# Reading a nanobody's interface with a DUF3850 protein

The target is a bacterial DUF3850 domain-containing protein: MKHHDLKTWPPYFQDVMTGVKSFELRENDRDFAVGDTLCLREWDPQVSQYTMRAVTRRVVYVLPGGAFGLASTHVILGLGSI

The starting binder is a nanobody (VHH): DVQLVESGGGLVQPGGSLRLSCAYSGSLSFYYQIDWYRQAPGKERELVAGIYRSPSSGADSTNYADSVKGRFTISRDSAKNTVYLQMNSLKPEDTAVYYCNARNPLSDSGKDYWGQGTQVTVSS

The two are predicted to dock like this:
């Protein structure tokens, strides 16, 4: 079980925080697995700074790229509660 | 794999106008954050304006540095893969090299892309 920190831009962060967005689409730059935890840290790309808001989610589903129009370099992560 | 090319810089009198263009590669997603920065000699590079596609509304969202609000307008022509910076009421303090920057919201590496820059000179 791994813990991952992810920079999450403000509009996407807001939707995950409220529960409207229950997934993450990302470049697959590490070995995400079901059971891992994500710390989604709000990060403002225009000033390259964290805003200090964060939420934690559990990976409950992994859709690897290479099918359904998703590039092989990317992954969709289903998000659940801790 | 992402390239940005700025154009439209030049010499202009105070109170004048210029429109800068940032042409980007055709495979670049609408969701990239596209920003204009500027750097005057001996000064730090500073944010001027930015544009991104809001995921909730599907519309472009824009923001500006306080020093340019009301004078500069950032816009996008997605059919031409181009972001514009319309600069009006130019002042000598706007003199700088202007750079276009792109960042991918799907990447956690912090990788960004810069153009070569275009010189804007406002001389009194």

The site on the target includes a stretch from Lys7 to Asp15, a strand and loop from Leu25 to Arg30, and a loop carrying Pro45 and Gln46. Numbering runs sequentially along each chain, without an antibody scheme.

Nothing here is measured: the structures are predicted, and every effect on binding is a computational judgement of the modelled interface. Each round edits the parent sequence, meaning the best design so far. Edits always refer to the binder.

## CDR3 and CDR1

### Round 1

Problem: The binder's Leu106, in CDR3, rests against the target's Leu25 and His74 and shares a backbone hydrogen bond with its Glu27. Would p.Leu106Ser outcompete the parent sequence?

Solution: No, it is predicted to lose. The model cannot place this variant reliably. Serine is probably too small and polar to cover the patch around the target's Leu25.

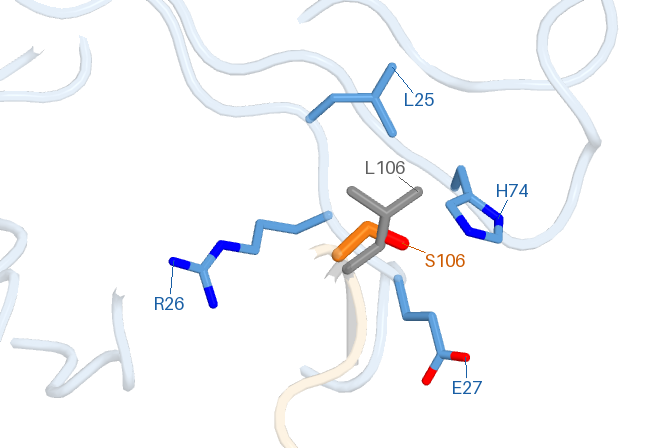
p.Leu106Ser near the target's Leu25, Glu27 and His74, with the old side chain gray, the new one orange and target residues blue. Each close-up shows one of several predicted models, with close polar atoms joined by dashes; the text goes by what most predictions agree on, which may be fewer bonds.

### Round 2

Problem: CDR3's Arg103 lies against the target's Trp9 and Pro45 and hydrogen-bonds to that proline's backbone. Does p.Arg103Glu weaken the interaction?

Solution: Yes, the predicted interaction weakens, and no dependable binding mode emerges. Glutamate cannot donate a hydrogen bond to a backbone carbonyl, which may explain the loss.

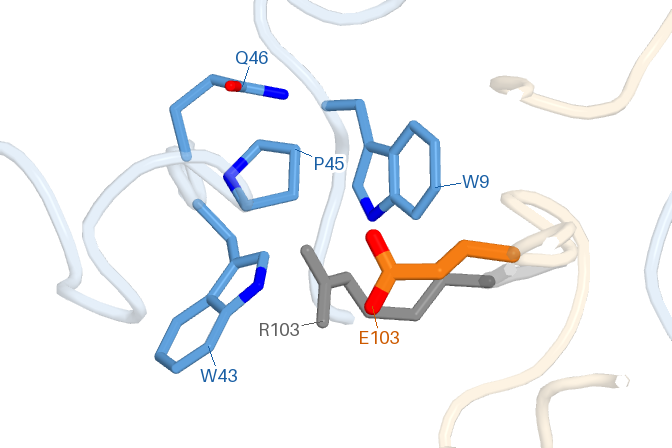
p.Arg103Glu with the target's Trp9, Trp43, Pro45 and Gln46.

### Round 3

Problem: Gln33, in CDR1, touches the target's Trp9 and Gln46. After p.Gln33Asp, does binding go down?

Solution: Yes, predicted binding goes down, leaving the docking uncertain. A short, charged side chain likely sits poorly against a tryptophan ring.

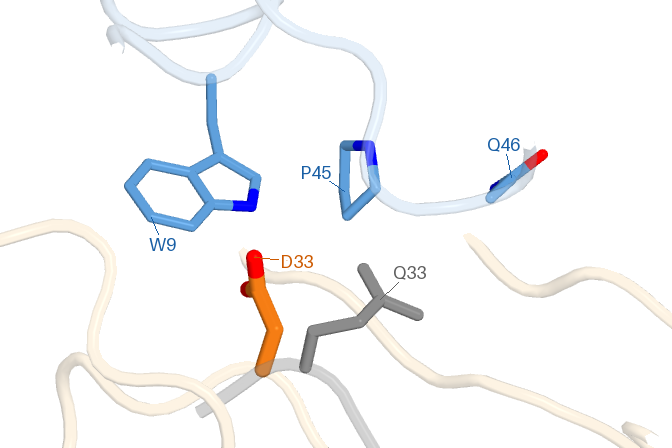
p.Gln33Asp beside the target's Trp9, Pro45 and Gln46.

### Round 4

Problem: CDR3's Ser107 nestles against the target's Glu27 and hydrogen-bonds to it. Does p.Ser107His enhance binding?

Solution: No, it reduces predicted binding, and the model settles on no trustworthy complex. Histidine's ring may be too bulky to reproduce serine's close hydrogen bond.

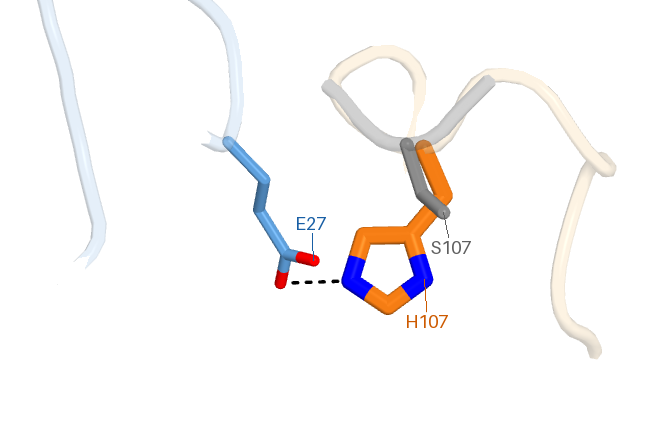
p.Ser107His next to the target's Glu27.

## Around the target's Gln46

### Round 5

Problem: The binder's Gln33 touches the target's Trp9 and Gln46, while Gly50 in CDR2 only grazes that Gln46. How does binding shift, if at all, with p.Gln33Leu and p.Gly50Ser together?

Solution: Predicted binding shifts sharply upward, and both edits enter the parent sequence. Leu33 lies against the target's Trp9 and Pro45, and Ser50 hydrogen-bonds to its Gln46.

The binder's Asp35, Tyr37 and Leu47 release that glutamine, while CDR2 engages: Tyr52 meets it, Ser54 meets the target's Pro11, and Ser56 hydrogen-bonds to the target's Asp15. Nonpolar packing and a new polar partner both make sense, but neither edit can take sole credit.

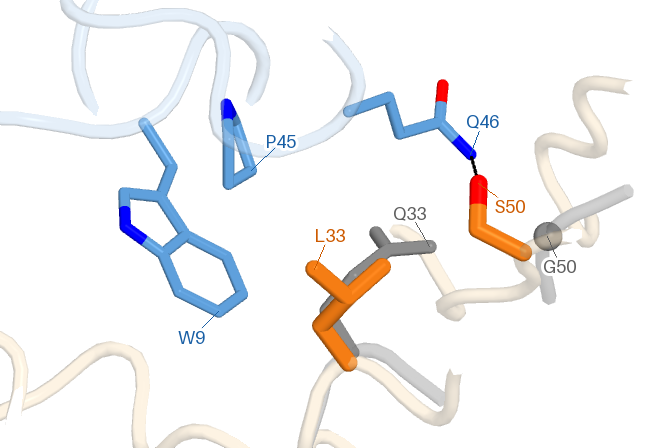
p.Gln33Leu and p.Gly50Ser with the target's Trp9, Pro45 and Gln46.

### Round 6

Problem: CDR2's Ile51 sits at the fringe of the target's Gln46. Would p.Ile51Asn outcompete the parent sequence?

Solution: Yes, it is predicted to win, and Asn51 is carried forward. The new residue is just as peripheral, so the effect is presumably indirect. The binder's Leu33, Tyr52 and Asn104 gain contacts with the target's Gln46, Trp9 and Glu27, respectively. Meanwhile, the binder's Pro55 leaves the target's Pro11, and its Asp108 loses a salt bridge to the target's Arg26.

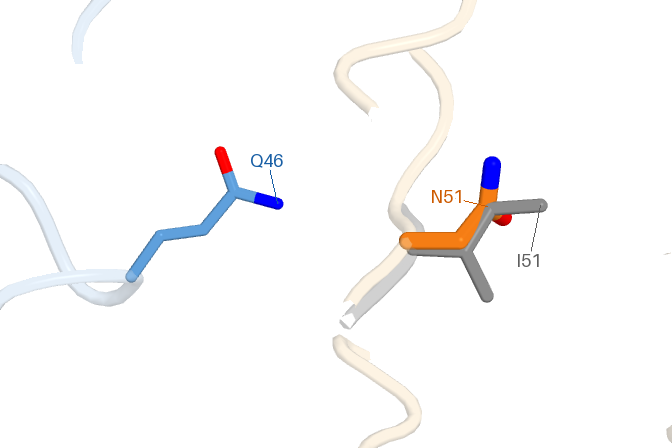
p.Ile51Asn near the target's Gln46.

## The charged edge and the Trp9 patch

### Round 7

Problem: The binder's Ser107 hydrogen-bonds to the target's Glu27. Its neighbor Asp108 touches the target's Leu6, hydrogen-bonds to the Lys7 backbone and salt-bridges to Arg30, though it lies near the like-charged Asp29. Do p.Ser107Arg and p.Asp108Gly weaken the interaction?

Solution: Yes, the predicted interaction weakens greatly. Arg107 forms a salt bridge with the target's Glu27, but Gly108 hardly reaches the surface. The new charge pair may not repay the lost aspartate contacts, although the edits cannot be separated.

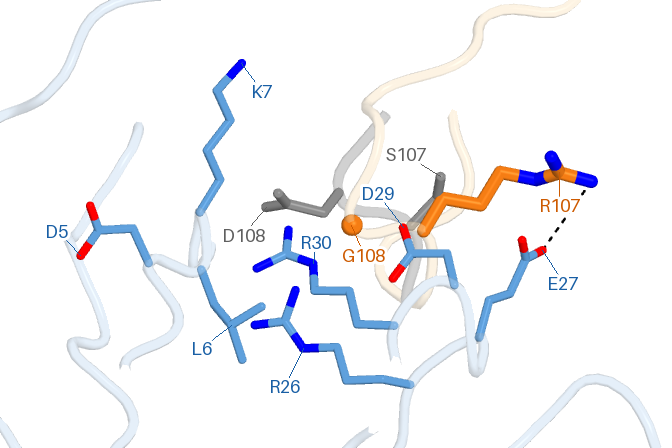
p.Ser107Arg and p.Asp108Gly among the target's Lys7, Glu27, Asp29 and Arg30.

### Round 8

Problem: CDR2's Tyr52 spans the target's Trp9, Pro11 and Gln46, and CDR3's Asp108 holds the target's Lys7 backbone and Arg30. After p.Tyr52Ser and p.Asp108Leu, does binding go down?

Solution: Yes, predicted binding drops steeply, with no reliable placement. One edit removes a broad ring and the other puts a greasy group among charges; either could be responsible.

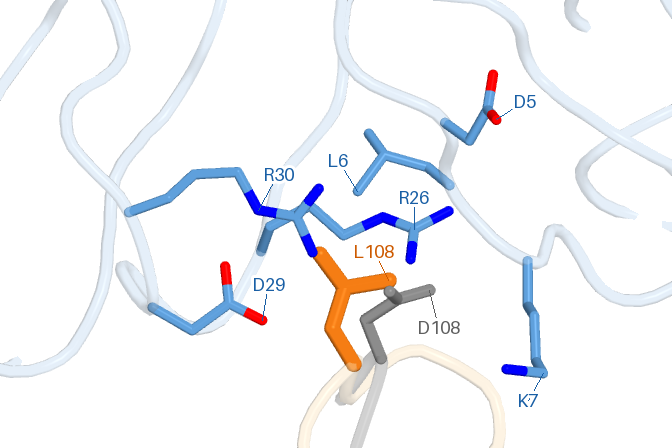
p.Asp108Leu, laid onto the earlier design's pose, near the target's Lys7, Arg26, Asp29 and Arg30.

### Round 9

Problem: The binder's Leu33 contacts the target's Trp9, Pro45 and Gln46, while its Ser56 hydrogen-bonds to the target's Asp15. Do p.Leu33Ile and p.Ser56Asn enhance binding?

Solution: No, they greatly reduce predicted binding. Ile33 keeps leucine's partners, but Asn56 loses the hydrogen bond, and the binder's Tyr52 slips off the target's Trp9. These losses may outweigh new CDR3 contacts, though neither edit is tested alone.

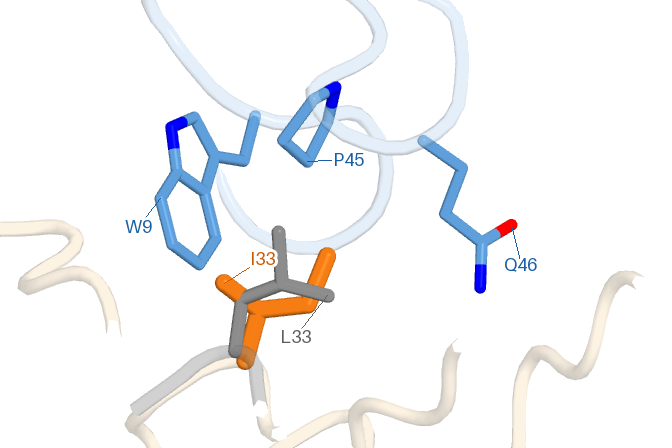
p.Leu33Ile against the target's Trp9, Pro45 and Gln46.

### Round 10

Problem: The binder's Tyr52 covers the target's Trp9, Pro11 and Gln46. How does binding shift with p.Tyr52Met?

Solution: Predicted binding shifts downward. Met52 keeps those partners and adds the target's Pro10 and Pro45, but the binder's Leu33 and Ser54 lose the target's Gln46 and Pro11, respectively. A flexible chain may support its neighbors less well than tyrosine does, even while touching more of the target.

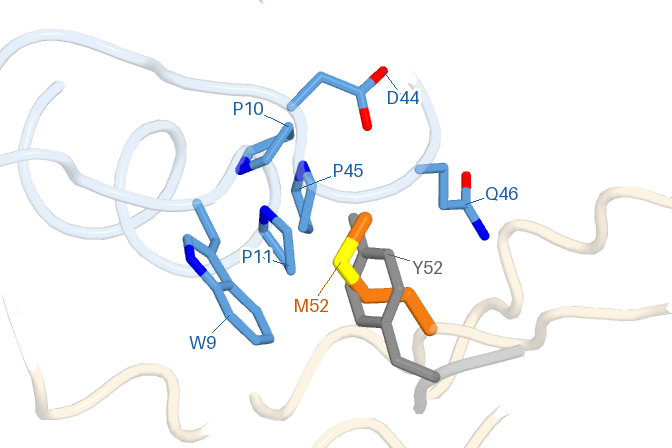
p.Tyr52Met amid the target's Trp9, Pro10, Pro11, Pro45 and Gln46.

### Round 11

Problem: The binder's Leu106 now leans on the target's Leu25 and keeps its backbone bond to the target's Glu27. Would p.Leu106Val outcompete the parent sequence?

Solution: No, it is expected to lose. Val106 retains both contacts and also touches the target's Arg26, while the binder's Asn104 releases the target's Glu27. The contacts offer no clear explanation; valine's shorter, branched shape may simply fit less well.

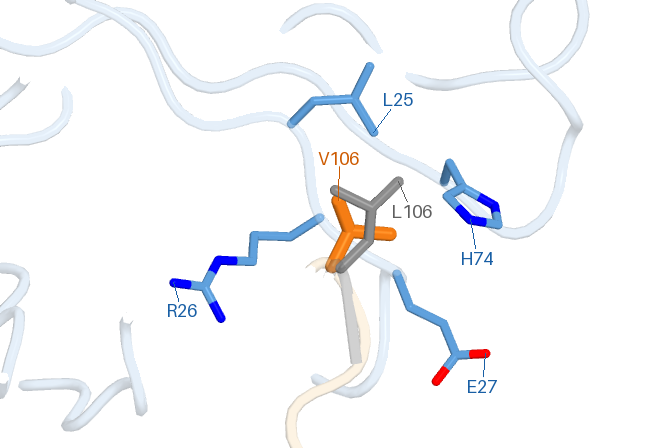
p.Leu106Val with the target's Leu25, Arg26, Glu27 and His74.

### Round 12

Problem: The binder's Tyr52 meets the target's Trp9, Pro11 and Gln46 with a hydroxyl-bearing ring. Does p.Tyr52Phe weaken the interaction?

Solution: Yes, the predicted interaction weakens greatly. Phe52 keeps the target's Pro11 and Gln46 but loses Trp9. Methionine also lacks a hydroxyl, yet reaches that tryptophan and suffers less, so reach may be what matters.

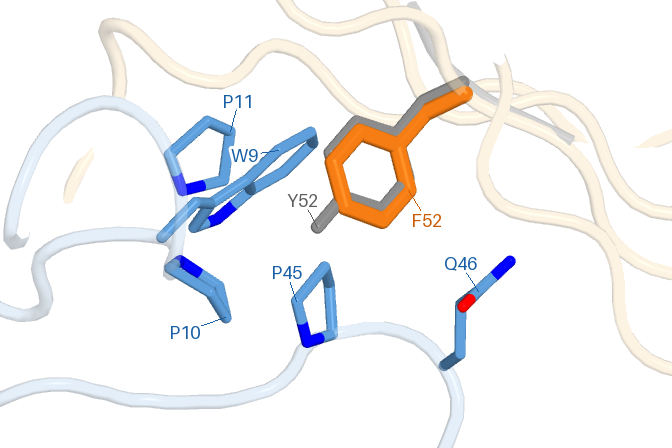
p.Tyr52Phe near the target's Trp9, Pro11 and Gln46.

## Along CDR3 and its CDR1 neighbor

### Round 13

Problem: The binder's Arg103 hydrogen-bonds to the backbone of the target's Pro45. After p.Arg103Asn, does binding go down?

Solution: Yes, predicted binding falls a long way. The nanobody repositions, leaving Asn103 just brushing the target's Lys7 and Tyr50. The binder's Leu33 and Ser61 also lose contacts with the target's Gln46. Asparagine can donate hydrogen bonds but is probably too short to replace this anchor.

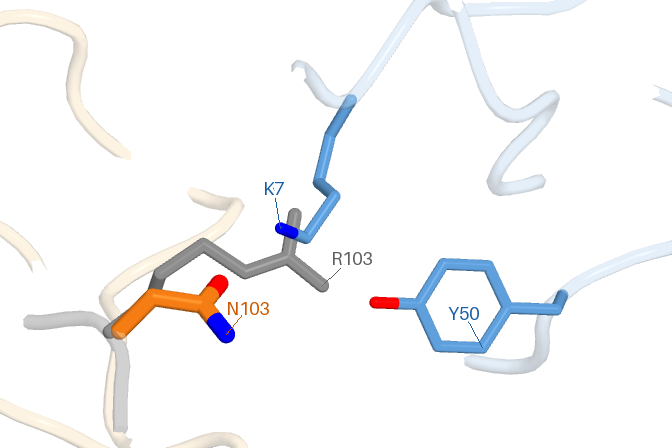
p.Arg103Asn by the target's Lys7 and Tyr50, with the old binder laid onto the new pose.

### Round 14

Problem: The binder's Asn51 skims the target's Gln46, and its Pro105 sits against the target's Trp9 and Tyr12. Do p.Asn51Ile and p.Pro105Leu enhance binding?

Solution: No, predicted binding is much reduced and the docking becomes uncertain. Restoring Ile51 undoes round 6, but the design from round 5 docks with that isoleucine. This suggests an added cost from losing proline, whose ring suits aromatic neighbors and stiffens the loop.

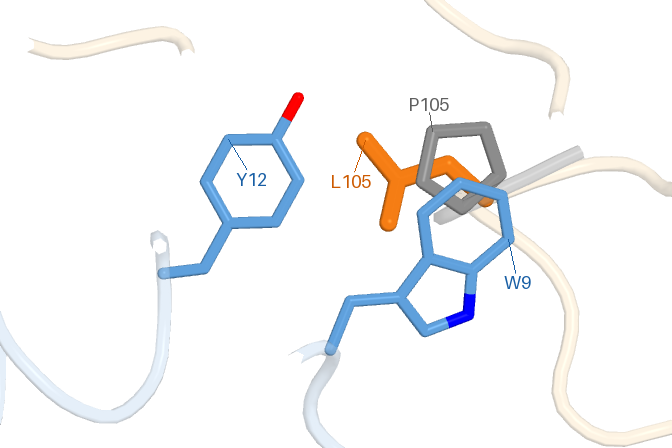
p.Pro105Leu beside the target's Trp9 and Tyr12.

### Round 15

Problem: The binder's Leu106 contacts the target's Leu25 and Glu27, while its Asp108 engages the target's Leu6, Lys7 and Arg30. How does binding shift with p.Leu106Ile and p.Asp108Thr?

Solution: Predicted binding shifts far downward. Ile106 keeps leucine's contacts and adds the target's His74. Thr108 hydrogen-bonds to the target's Glu27 and Asp29 but abandons its Leu6, Lys7 and Arg30. Losing the salt bridge is a plausible cause, though isoleucine's shape may contribute.

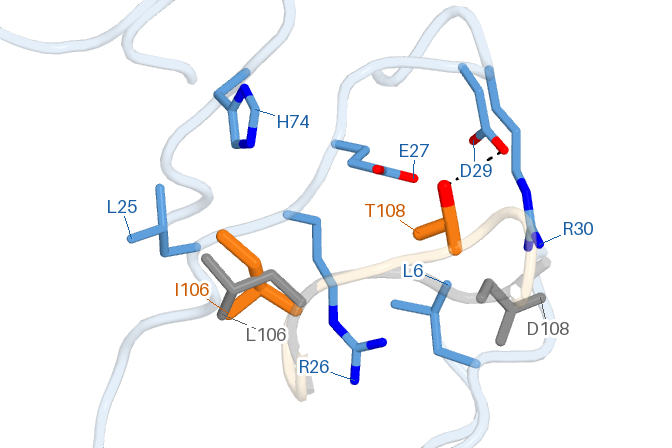
p.Leu106Ile and p.Asp108Thr with the target's Leu25, Glu27, Asp29, Arg30 and His74.

### Round 16

Problem: The binder's Arg103 reaches across to the target's Pro45 backbone. Would p.Arg103Asp outcompete the parent sequence?

Solution: No, it is predicted to lose heavily, without a credible docked structure. Aspartate seems to combine asparagine's short reach with glutamate's inability to donate the hydrogen bond.

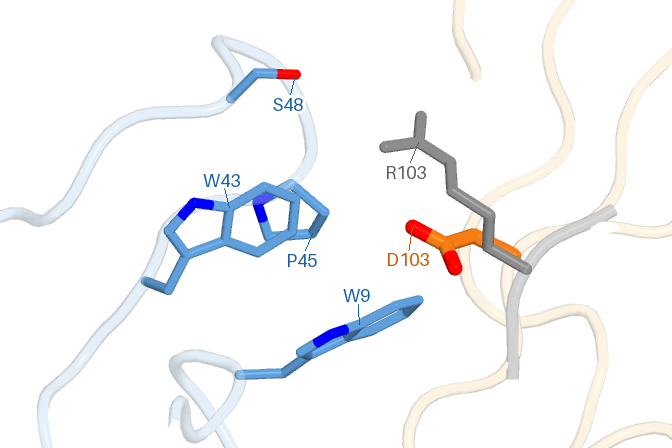
p.Arg103Asp near the target's Trp9, Trp43, Pro45 and Ser48.

### Round 17

Problem: The binder's Leu33 lies against the target's Trp9, Pro45 and Gln46. Does p.Leu33Pro weaken the interaction?

Solution: Yes, the predicted interaction weakens severely, and the model cannot position the binder with assurance. Proline is nonpolar too, but it reaches less far and may distort the backbone.

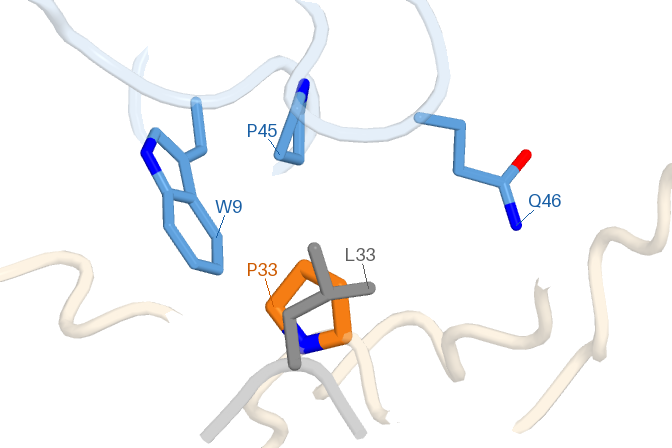
p.Leu33Pro with the target's Trp9, Pro45 and Gln46.

### Round 18

Problem: CDR3's Asn104 hydrogen-bonds to the target's Glu27. After p.Asn104Ser, does binding go down?

Solution: No, predicted binding goes up, and the edit is kept. Ser104 gives up the hydrogen bond and only brushes the target's Trp9, while the binder's Leu106 regains the target's His74. A smaller residue may let the loop settle. The gain also suggests that the asparagine's bond, lost in several earlier variants, is not essential.

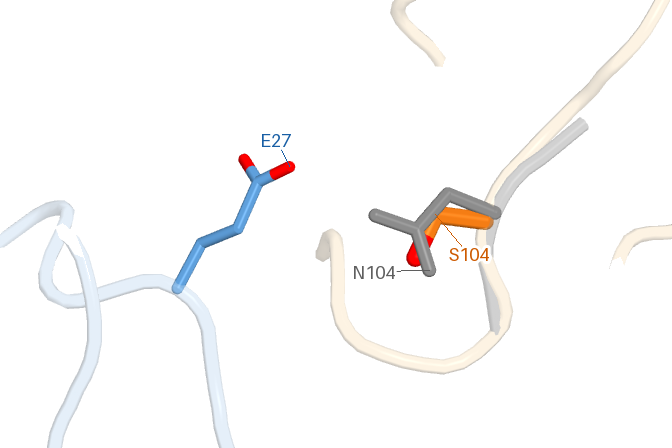
p.Asn104Ser near the target's Glu27.

## What this target wants

The best design carries p.Gln33Leu, p.Gly50Ser, p.Ile51Asn and p.Asn104Ser. Its interface is modelled confidently, and its predicted binding is far better than the starting nanobody's.

Its sequence is: DVQLVESGGGLVQPGGSLRLSCAYSGSLSFYYLIDWYRQAPGKERELVASNYRSPSSGADSTNYADSVKGRFTISRDSAKNTVYLQMNSLKPEDTAVYYCNARSPLSDSGKDYWGQGTQVTVSS

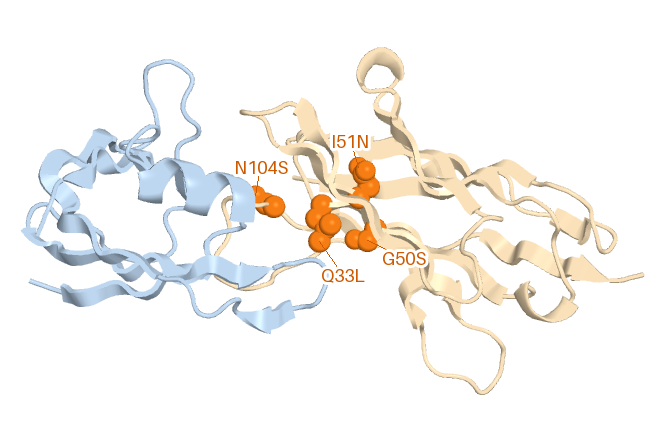
The whole final complex, with the target pale blue, the binder pale orange and side chains that differ from the start as orange spheres.

The predictions favor close packing around the target's Trp9, supplied by the binder's Leu33, Tyr52 and Pro105. The target's Gln46 takes hydrogen bonds from the binder's Ser50, Ser61 and Asn63, and its Pro45 backbone calls for a long donor, the binder's Arg103.

Along the target's Leu25 to Arg30 stretch, they favor leucine at binder position 106, a small hydroxyl at 107 and aspartate at 108, although that aspartate is only ever replaced alongside another edit. Binder residues Asn51 and Ser104 appear to help indirectly.

The models disfavor acidic or short residues at binder position 103, aspartate or proline at 33, smaller side chains at 106 and histidine at 107. Even conservative replacements of the binder's Tyr52 lower predicted binding, so similar chemistry or a longer list of contacts is no guarantee of a better fit.